Q: What is the target?

A: It is eL18, a protein of the large ribosomal subunit in Archaea. The site is mostly helical, with some strand and loop residues.

Q: Here is the target sequence: MTRRNDKSNPRLAELIRLLKQTSRENEVEIWSDIASRLEKSRKNYAEVNVSKINRYAQEGETLIVPGKVLGSGVVEAGVTVAALSFSDAAVSKITEAKGQCISIEQLLSQNPKGSRTRILR

And here is the starting antibody Fv: VH: EVQLVQSGAEVKKPGSSVKVSCKASGYNFIYALIHWVRQAPGQGLEWIGEIFAGFSYAKYNQKFKDRATLTVDKSTSTAYMELSSLRSEDTAVYYCARNGFGLGPLVMDVWGQGTLVTVSS VL: DIQMTQSPSSVSASVGDRVTITCKASQSVYKYRAWYQQKPGKSPKLLIYKAGILGSGVPSRFSDSGSGTDFTLTISSLQPEDFATYFCQQYLVIPPTFGGGTKVEIK

Backbone model:
Amino acid sequence: MTRRNDKSNPRLAELIRLLKQTSRENEVEIWSDIASRLEKSRKNYAEVNVSKINRYAQEGETLIVPGKVLGSGVVEAGVTVAALSFSDAAVSKITEAKGQCISIEQLLSQNPKGSRTRILR
Amino acid sequence: EVQLVQSGAEVKKPGSSVKVSCKASGYNFIYALIHWVRQAPGQGLEWIGEIFAGFSYAKYNQKFKDRATLTVDKSTSTAYMELSSLRSEDTAVYYCARNGFGLGPLVMDVWGQGTLVTVSS
Amino acid sequence: DIQMTQSPSSVSASVGDRVTITCKASQSVYKYRAWYQQKPGKSPKLLIYKAGILGSGVPSRFSDSGSGTDFTLTISSLQPEDFATYFCQQYLVIPPTFGGGTKVEIK
């Protein structure tokens, strides 16, 4: 079940379509898994604090949050995190740890085969 | 083989507009993240903006946001950069470049051949 | 914007020489830096990204070293095909910004 929540809904719908297409074309399940999660009601989207990112970070992997990244806790691992959105505190802490914040759209564009990516929810 | 082929050189008068094309081949254009960068004669490189072809969504260097327009035509796998209100200091070679897959955002691995735009009265 | 200051503006060197080109960022860019090579009349070519990963087909004589604010491109043994202008780039934040370039001239 999905509902439109504001002006950004058409962009989310297109992202979901591109994720499904990318999953089929590259035979990679991670994108369809992300699409499936984003098709649900927005109340079910992931909300992940930087402390969880720190706990699960592995060298050379990109963590994908199908939702928002929040700034509670500490992150010391320099990892790339892809998400729908980031709080200002999360961006600050991830960048200070020598990591990078990117959108799921940017990740899809640069890594359609999903190499070295993992969902964190 | 990924290729970006740009339109030919242009001579423009101050106050006019120019639209440069960039045709992509050798990969699926819906995953293209295309950058536009210019180089004035004897000068360094200056980023104008980027467009994600699969979403037709652009981000701009603040310096150009009032005059630059990035678009795509998915049916022809072509990106376009339009720069309006041209001035003599806009004389430059204009490049399109692909964001490399797996390299991170804003890293450009394949470049078009460049389009010389000369603005003179 | 992060300012990128590149030095020297030019260098003349012989084949086989070790050449170093320095780039200074106005704030730390950590590993989010790249180097491009541009031969006369050609478009830029990616040499190095993420503070040391070689681009496709780039020979191992090219390397990056240094800190997030002060870093260096080294050509360990200059070859005739290395005659070019070299640019550093930061990509930590938008807009990505480039150094002013260093022209390497082969004697």
């Amino acid at each position: 079940m999905t509902r439109r929540n504001d002006k950004s809904n058409p962009r989310l719908a297109e992202l979901i379509r591109l994720l499904k297409q990318t999953s089929r074309e590259n035979e990679v399940e991670i994108w369809s898994d992300i699409a499936s999660r984003l098709e649900k009601s927005r109340k079910n989207y992931a909300e992940v604090n930087v402390s969880k990112i720190n706990r699960y970070a592995q060298e050379g992997e990109t963590l994908i949050v199908p939702g928002k990244v929040l700034g509670s806790g500490v992150v010391e691992a320099g990892v790339t995190v892809a998400a729908l959105s980031f709080s200002d505190a999360a961006v600050s802490k991830i960048t200070e740890a020598k990591g990078q914040c990117i959108s799921i759209e940017q990740l899809l564009s640069q890594n359609p085969k999903g190499s070295r990516t993992r969902i964190l929810r | 083989e990924v290729q970006l082929v740009q339109s030919g050189a242009e001579v423009k008068k101050p106050g006019s507009s120019v639209k440069v094309s960039c045709k992509a081949s050798g990969y699926n254009f819906i995953y293209a993240l295309i950058h536009w960068v210019r180089q004035a004669p004897g000068q360094g490189l200056e980023w104008i903006g980027e467009i994600f072809a699969g979403f037709s969504y652009a981000k701009y260097n603040q310096k150009f946001k009032d005059r630059a327009t990035l678009t795509v035509d998915k049916s022809t796998s072509t990106a376009y950069m339009e720069l309006s209100s041209l001035r003599s200091e806009d004389t430059a070679v204009y490049y399109c470049a692909r964001n490399g897959f797996g390299l991170g955002p804003l890293v450009m691995d394949v470049w078009g051949q460049g389009t010389l735009v000369t603005v003179s009265s | 914007d992060i300012q990128m200051t590149q030095s020297p503006s030019s260098v003349s060197a012989s084949v086989g020489d070790r050449v170093t080109i320095t780039c200074k960022a106005s704030q730390s860019v950590y590993k989010y830096r790249a180097w491009y090579q541009q031969k006369p009349g050609k478009s830029p070519k990616l040499l190095i990204y993420k503070a040391g990963i070689l681009g496709s087909g780039v020979p191992s004589r090219f390397s990056d070293s240094g800190s997030g604010t002060d870093f260096t491109l080294t050509i360990s043994s200059l070859q005739p095909e290395d005659f070019a202008t070299y640019f550093c780039q930061q990509y930590l934040v938008i807009p990505p910004t480039f150094g002013g370039g260093t022209k390497v001239e082969i004697k």

How should I read the results?

A: All structures and effects on binding are computed, with nothing measured. Numbering is sequential along each chain. Each mutant is built on and compared with the working design, the best so far.

Q: What does light-chain Tyr30→Leu do?

A: It comes out about level in the prediction, so tyrosine stays. In CDR-L1, the ring rests against target Lys98. Leucine keeps that contact and adds Thr95, suggesting that the ring is not essential.

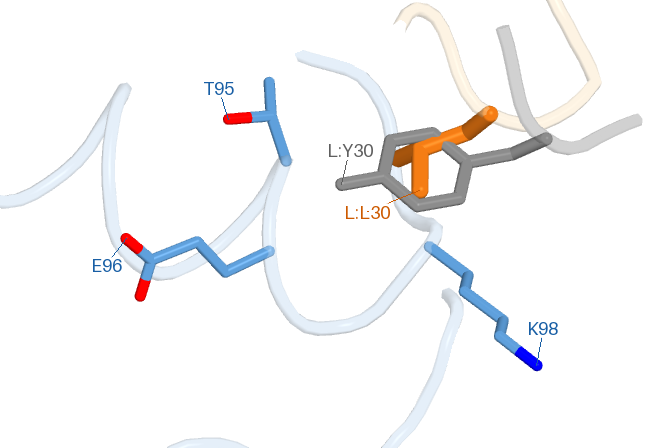
Light-chain Tyr30→Leu, with the old side chain gray, the new one orange, and target Thr95, Glu96 and Lys98 blue. Only one of the repeated predictions is pictured each time, with dashes for its possible hydrogen bonds; only those that persist from model to model count as bonds in the text.

Q: And heavy-chain Asn99→Ala with Phe101→Pro?

A: This mutant comes out far ahead in the prediction and becomes the working design. In CDR-H3, phenylalanine lies against target Ser109, Gln110 and Pro112, while proline only grazes the first two. Position 99 makes little contact either way.

Nearby, heavy-chain Gly102 gains a backbone hydrogen bond to target Gln110, and heavy-chain Pro105 shifts from target Gln100 and Ile102 onto Gln110. The loop may fit better around that glutamine, though neither swap can be credited alone.

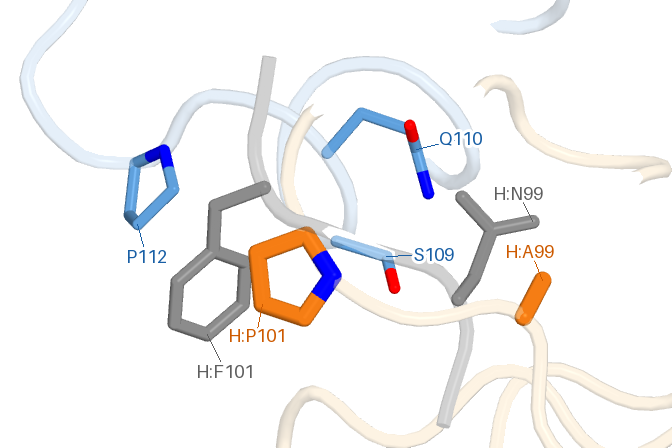
Heavy-chain Asn99→Ala and Phe101→Pro beside target Ser109, Gln110 and Pro112.

Q: What about heavy-chain Ala99→Ile with light-chain Tyr30→Phe?

A: The pair is predicted to diminish binding sharply. Isoleucine presses against target Gln110, and heavy-chain Gly100 loses its backbone hydrogen bond to that residue, perhaps through crowding. Phenylalanine contacts target Thr95, Glu96 and Lys98 but lacks the hydroxyl that bonds to the Glu96 backbone. Either change could contribute.

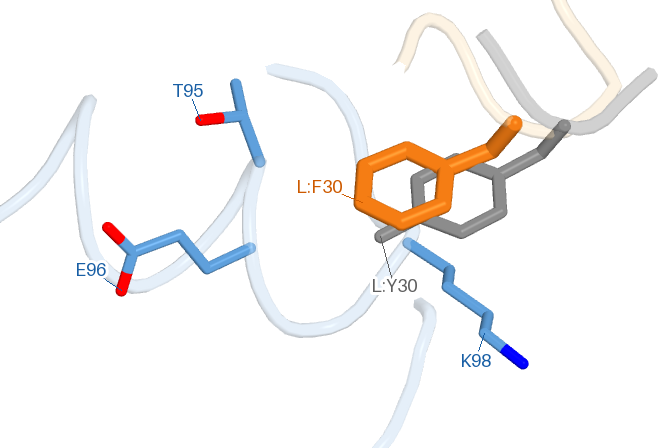
Light-chain Tyr30→Phe beside target Thr95, Glu96 and Lys98.

Q: How does heavy-chain Phe55→Ile fare?

A: It is predicted to boost binding and joins the working design. This CDR-H2 residue gives up target Arg11 but keeps Glu14, Leu15, Leu18 and Glu105. Heavy-chain Tyr31 and Phe52 now reach target Leu108, and that tyrosine trades a backbone hydrogen bond to target Ser109 for contact with Pro112. The smaller, branched side chain may let its neighbors settle closer.

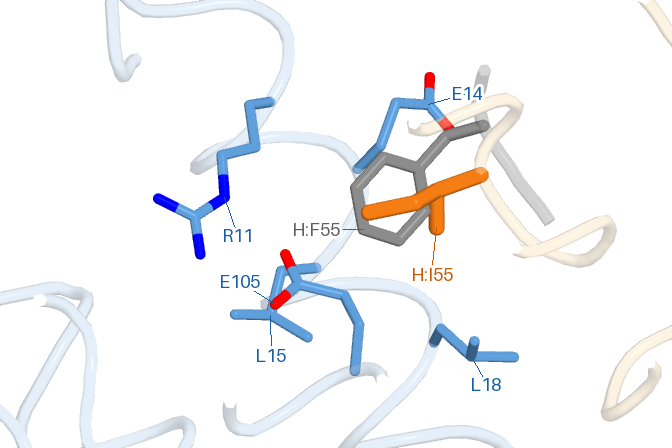
Heavy-chain Phe55→Ile among target Arg11, Glu14, Leu15, Leu18 and Glu105.

Q: What happens with heavy-chain Tyr57→Asp and Gly102→Leu?

A: They come out behind in the prediction. Tyrosine in CDR-H2 lies against target Arg11 and Glu105. Aspartate forms a salt bridge with the arginine, but repulsion from the glutamate may offset it. Leucine preserves glycine's backbone bonds to target Gln110 and adds contact with Asn111, while heavy-chain Tyr31 and Phe52 lose target Leu108.

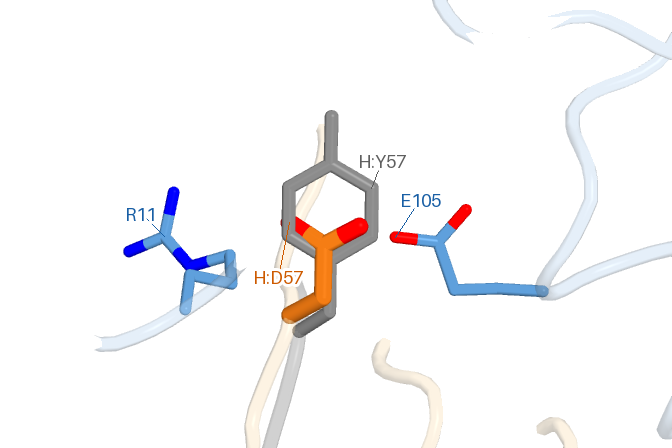
Heavy-chain Tyr57→Asp beside target Arg11 and Glu105.

Q: And heavy-chain Glu50→Tyr with Gly104→Tyr?

A: The prediction puts this mutant far behind. In the working design, the CDR-H2 glutamate hydrogen-bonds to target Gln106, and the glycine's backbone to target Gln110. Two large rings may not fit there, but the mutant cannot be placed reliably, so its contacts are unknown.

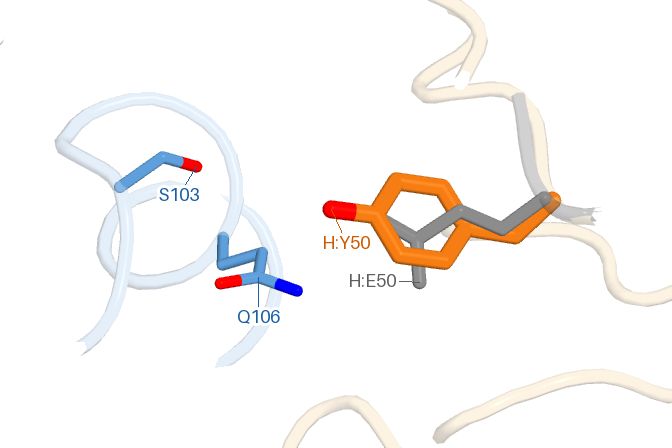
Heavy-chain Glu50→Tyr laid onto the working design's pose, near target Ser103 and Gln106.

Q: What about heavy-chain Ile55→Leu with Leu103→Gly?

A: These swaps are predicted to diminish binding greatly. The new leucine touches the same target residues as isoleucine, although heavy-chain Tyr31 and Phe52 lose target Leu108. In CDR-H3, position 103 loses its backbone hydrogen bond to target Gln110. Glycine may make the loop too flexible, but its effect is not isolated.

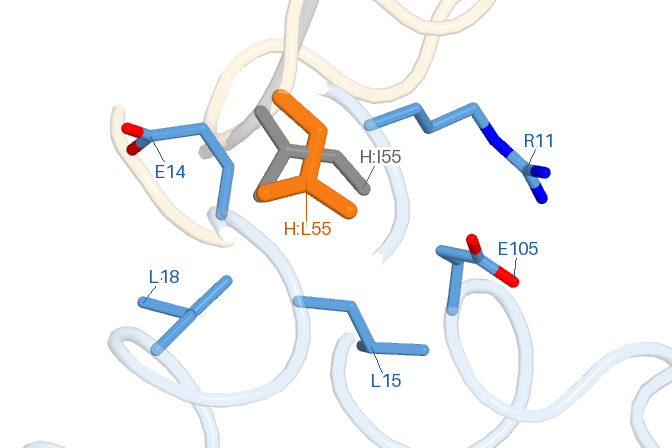
Heavy-chain Ile55→Leu among target Glu14, Leu15, Leu18 and Glu105.

Q: How do heavy-chain Glu50→Ser and Ile55→Gln do?

A: They come out far behind in the prediction, with no dependable bound structure. Judging from the old contacts, serine may be too short to reach target Gln106, and polar glutamine may suit target Leu15 and Leu18 poorly.

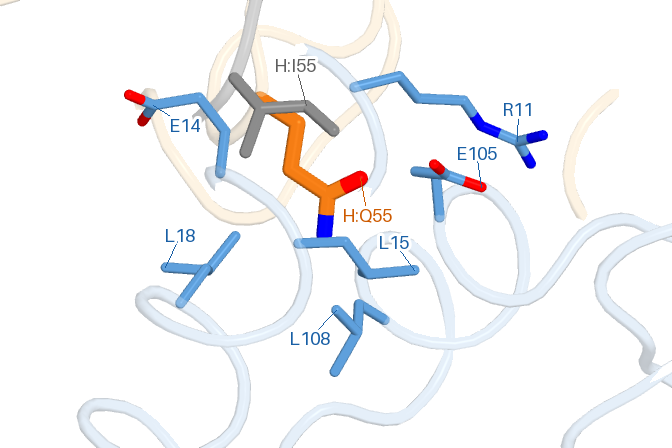
Heavy-chain Ile55→Gln laid onto the working design's pose, near target Leu15, Leu18 and Glu105.

Q: And heavy-chain Tyr57→Ala with Pro101→Ala?

A: Predicted binding is about unchanged, and the working design stands. Alanine at 57 keeps target Glu105 but loses Arg11, which instead hydrogen-bonds to the backbone of heavy-chain Ile55 and Ser56, possibly compensating. Alanine at 101 skims target Ser109 and Gln110 as proline does, so proline seems dispensable in this pairing.

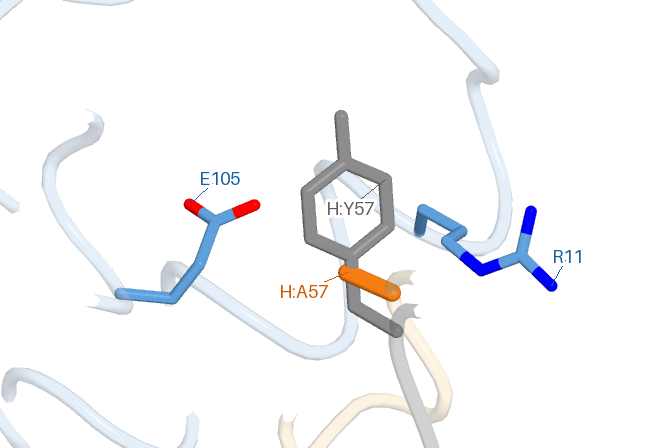
Heavy-chain Tyr57→Ala beside target Arg11 and Glu105.

Q: What comes of heavy-chain Ile55→Glu with light-chain Tyr91→Met?

A: This mutant falls far behind in the prediction, and how it would sit is uncertain. Glutamate would put a negative charge beside the target's leucines and its acidic Glu14 and Glu105, a plausible penalty. The CDR-L3 tyrosine bonds to target Gln100 through its backbone, and methionine's effect there is unknown.

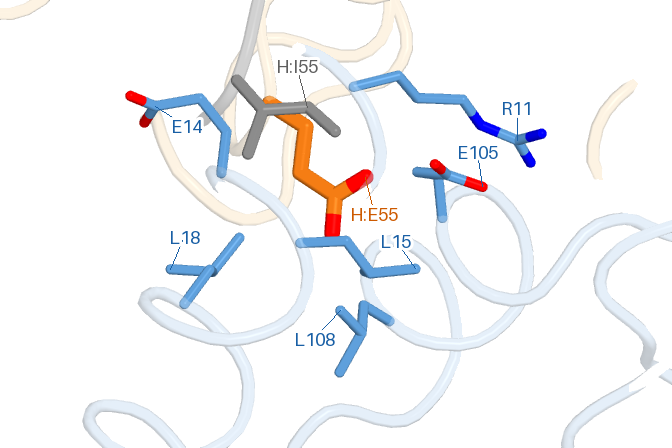
Heavy-chain Ile55→Glu laid onto the working design's pose, near target Glu14, Leu15, Leu18 and Glu105.

Q: What about heavy-chain Gly102→Asp with light-chain Tyr91→Val?

A: Together they are predicted to boost binding, and both enter the working design. Each position keeps its backbone bonding, aspartate to target Gln110 and valine to target Gln100, so their own contacts do not explain the gain. It may be indirect: light-chain Tyr30 adds a hydrogen bond to the target's Thr95 backbone, and the backbone of light-chain Leu92 adds one to target Gln100.

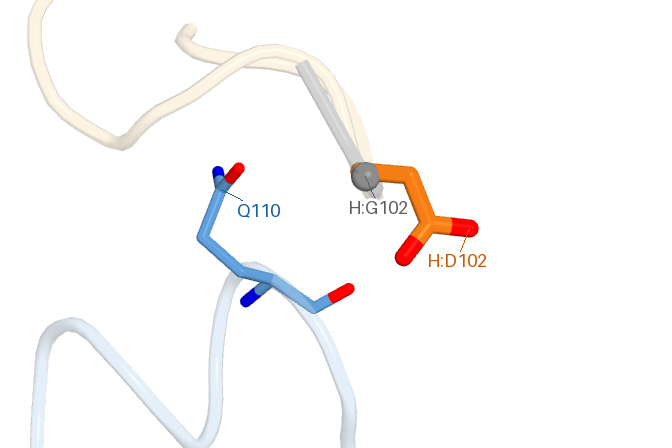
Heavy-chain Gly102→Asp beside target Gln110.

Q: And heavy-chain Tyr31→Phe with Ala99→Gly?

A: That combination comes out behind in the prediction. In CDR-H1, phenylalanine still lies against target Thr22, Leu108 and Pro112, but without the hydroxyl it loses hydrogen bonds to Thr22 and Glu25. That is a likely cost. Glycine, like alanine, only brushes target Gln110, though it could loosen CDR-H3.

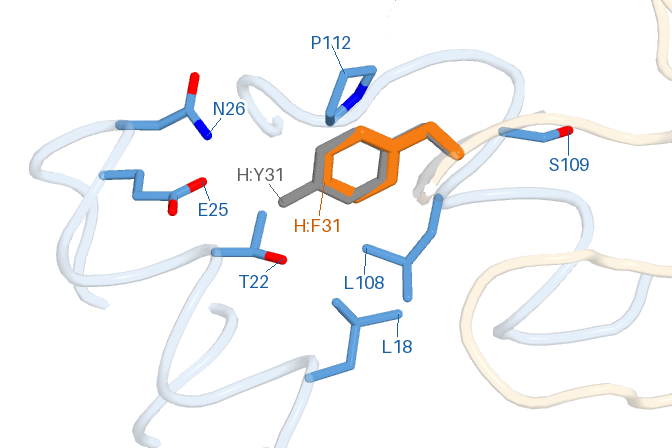
Heavy-chain Tyr31→Phe near target Thr22, Glu25, Leu108 and Pro112.

Q: How do heavy-chain Tyr57→Asp and Pro101→Asn fare?

A: They are predicted to diminish binding by a wide margin. Aspartate again pairs with target Arg11 while sitting near the like charge of Glu105. Asparagine makes only glancing contacts with target Ser109, Gln110 and Pro112, so any cost from it may lie in loop shape.

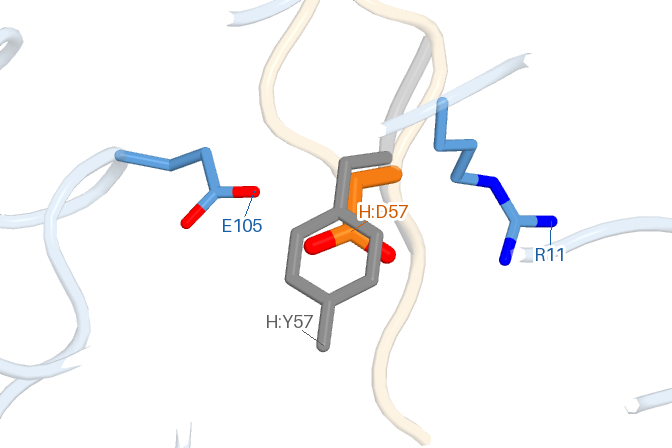
Heavy-chain Tyr57→Asp with target Arg11 and Glu105.

Q: What does heavy-chain Pro105→Tyr do?

A: It lands far behind in the prediction. Tyrosine keeps proline's contacts with target Gln106 and Gln110, reaches Gln100 and Ile102, and adds a backbone bond to Gln110. However, heavy-chain Asp102 loses a backbone bond to that same glutamine, and heavy-chain Tyr31 loses target Leu108. Proline's constraint on the loop probably matters more than the added contact.

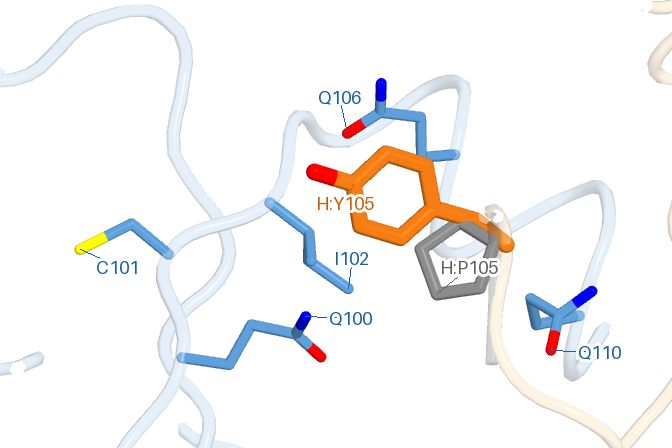
Heavy-chain Pro105→Tyr near target Gln100, Ile102, Gln106 and Gln110.

Q: And heavy-chain Tyr31→Gln?

A: This swap is predicted to diminish binding. Glutamine keeps target Pro112 and makes a backbone bond to Ser109, but loses the hydrogen bonds to Thr22 and Glu25 and the ring's contacts with Thr22 and Leu108. Polarity alone apparently cannot replace tyrosine's reach and flat surface.

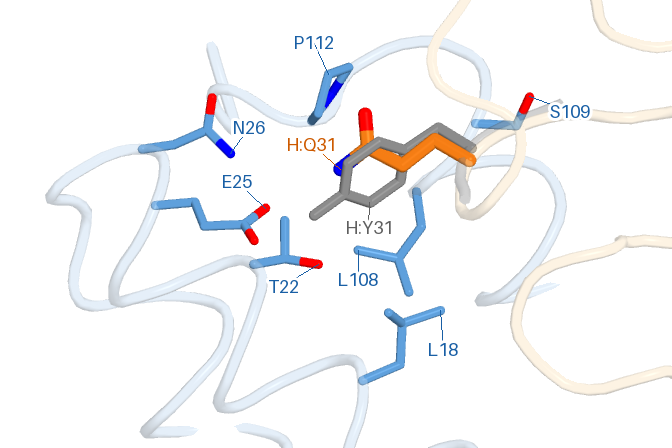
Heavy-chain Tyr31→Gln near target Thr22, Glu25, Leu108, Ser109 and Pro112.

Q: Which design is best overall?

A: The one carrying heavy-chain Phe55→Ile, Asn99→Ala, Phe101→Pro and Gly102→Asp, plus light-chain Tyr91→Val. It comes out far ahead of the start in the prediction, with a confidently modelled interface.

Its sequence is: VH: EVQLVQSGAEVKKPGSSVKVSCKASGYNFIYALIHWVRQAPGQGLEWIGEIFAGISYAKYNQKFKDRATLTVDKSTSTAYMELSSLRSEDTAVYYCARAGPDLGPLVMDVWGQGTLVTVSS VL: DIQMTQSPSSVSASVGDRVTITCKASQSVYKYRAWYQQKPGKSPKLLIYKAGILGSGVPSRFSDSGSGTDFTLTISSLQPEDFATYFCQQVLVIPPTFGGGTKVEIK

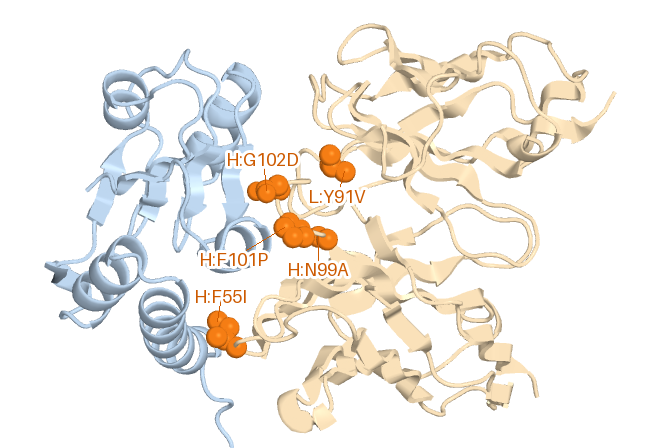
The final complex, with the target pale blue, the binder pale orange and side chains that differ from the start as orange spheres.

Q: What does this target want from a binder?

A: The predictions favor a CDR-H3 that holds target Gln110 through the backbone of heavy-chain residues 100 and 102 to 104. That goes with compact heavy-chain side chains: alanine at 99, proline or perhaps alanine at 101, and proline at 105.

Against the helices, they favor hydrophobic heavy-chain Ile55 and Phe52 at target Leu18, and heavy-chain Tyr31 with its hydroxyl reaching target Thr22 and Glu25. Heavy-chain Glu50, bonded to target Gln106, looks worth keeping, though it changes only in paired swaps. Light-chain Tyr30 and Tyr32 bond to the target's backbone from Thr95 to Lys98, with leucine tolerated at 30, while the backbone of light-chain Val91 and Leu92 holds target Gln100.

On the heavy chain, the predictions disfavor mutants with polar residues at 55, aspartate at 57, glycine at 103 or added bulk at 99, 104 or 105, although most of that evidence comes from pairs. Preserving the loop's fit appears to count for more than touching extra target residues.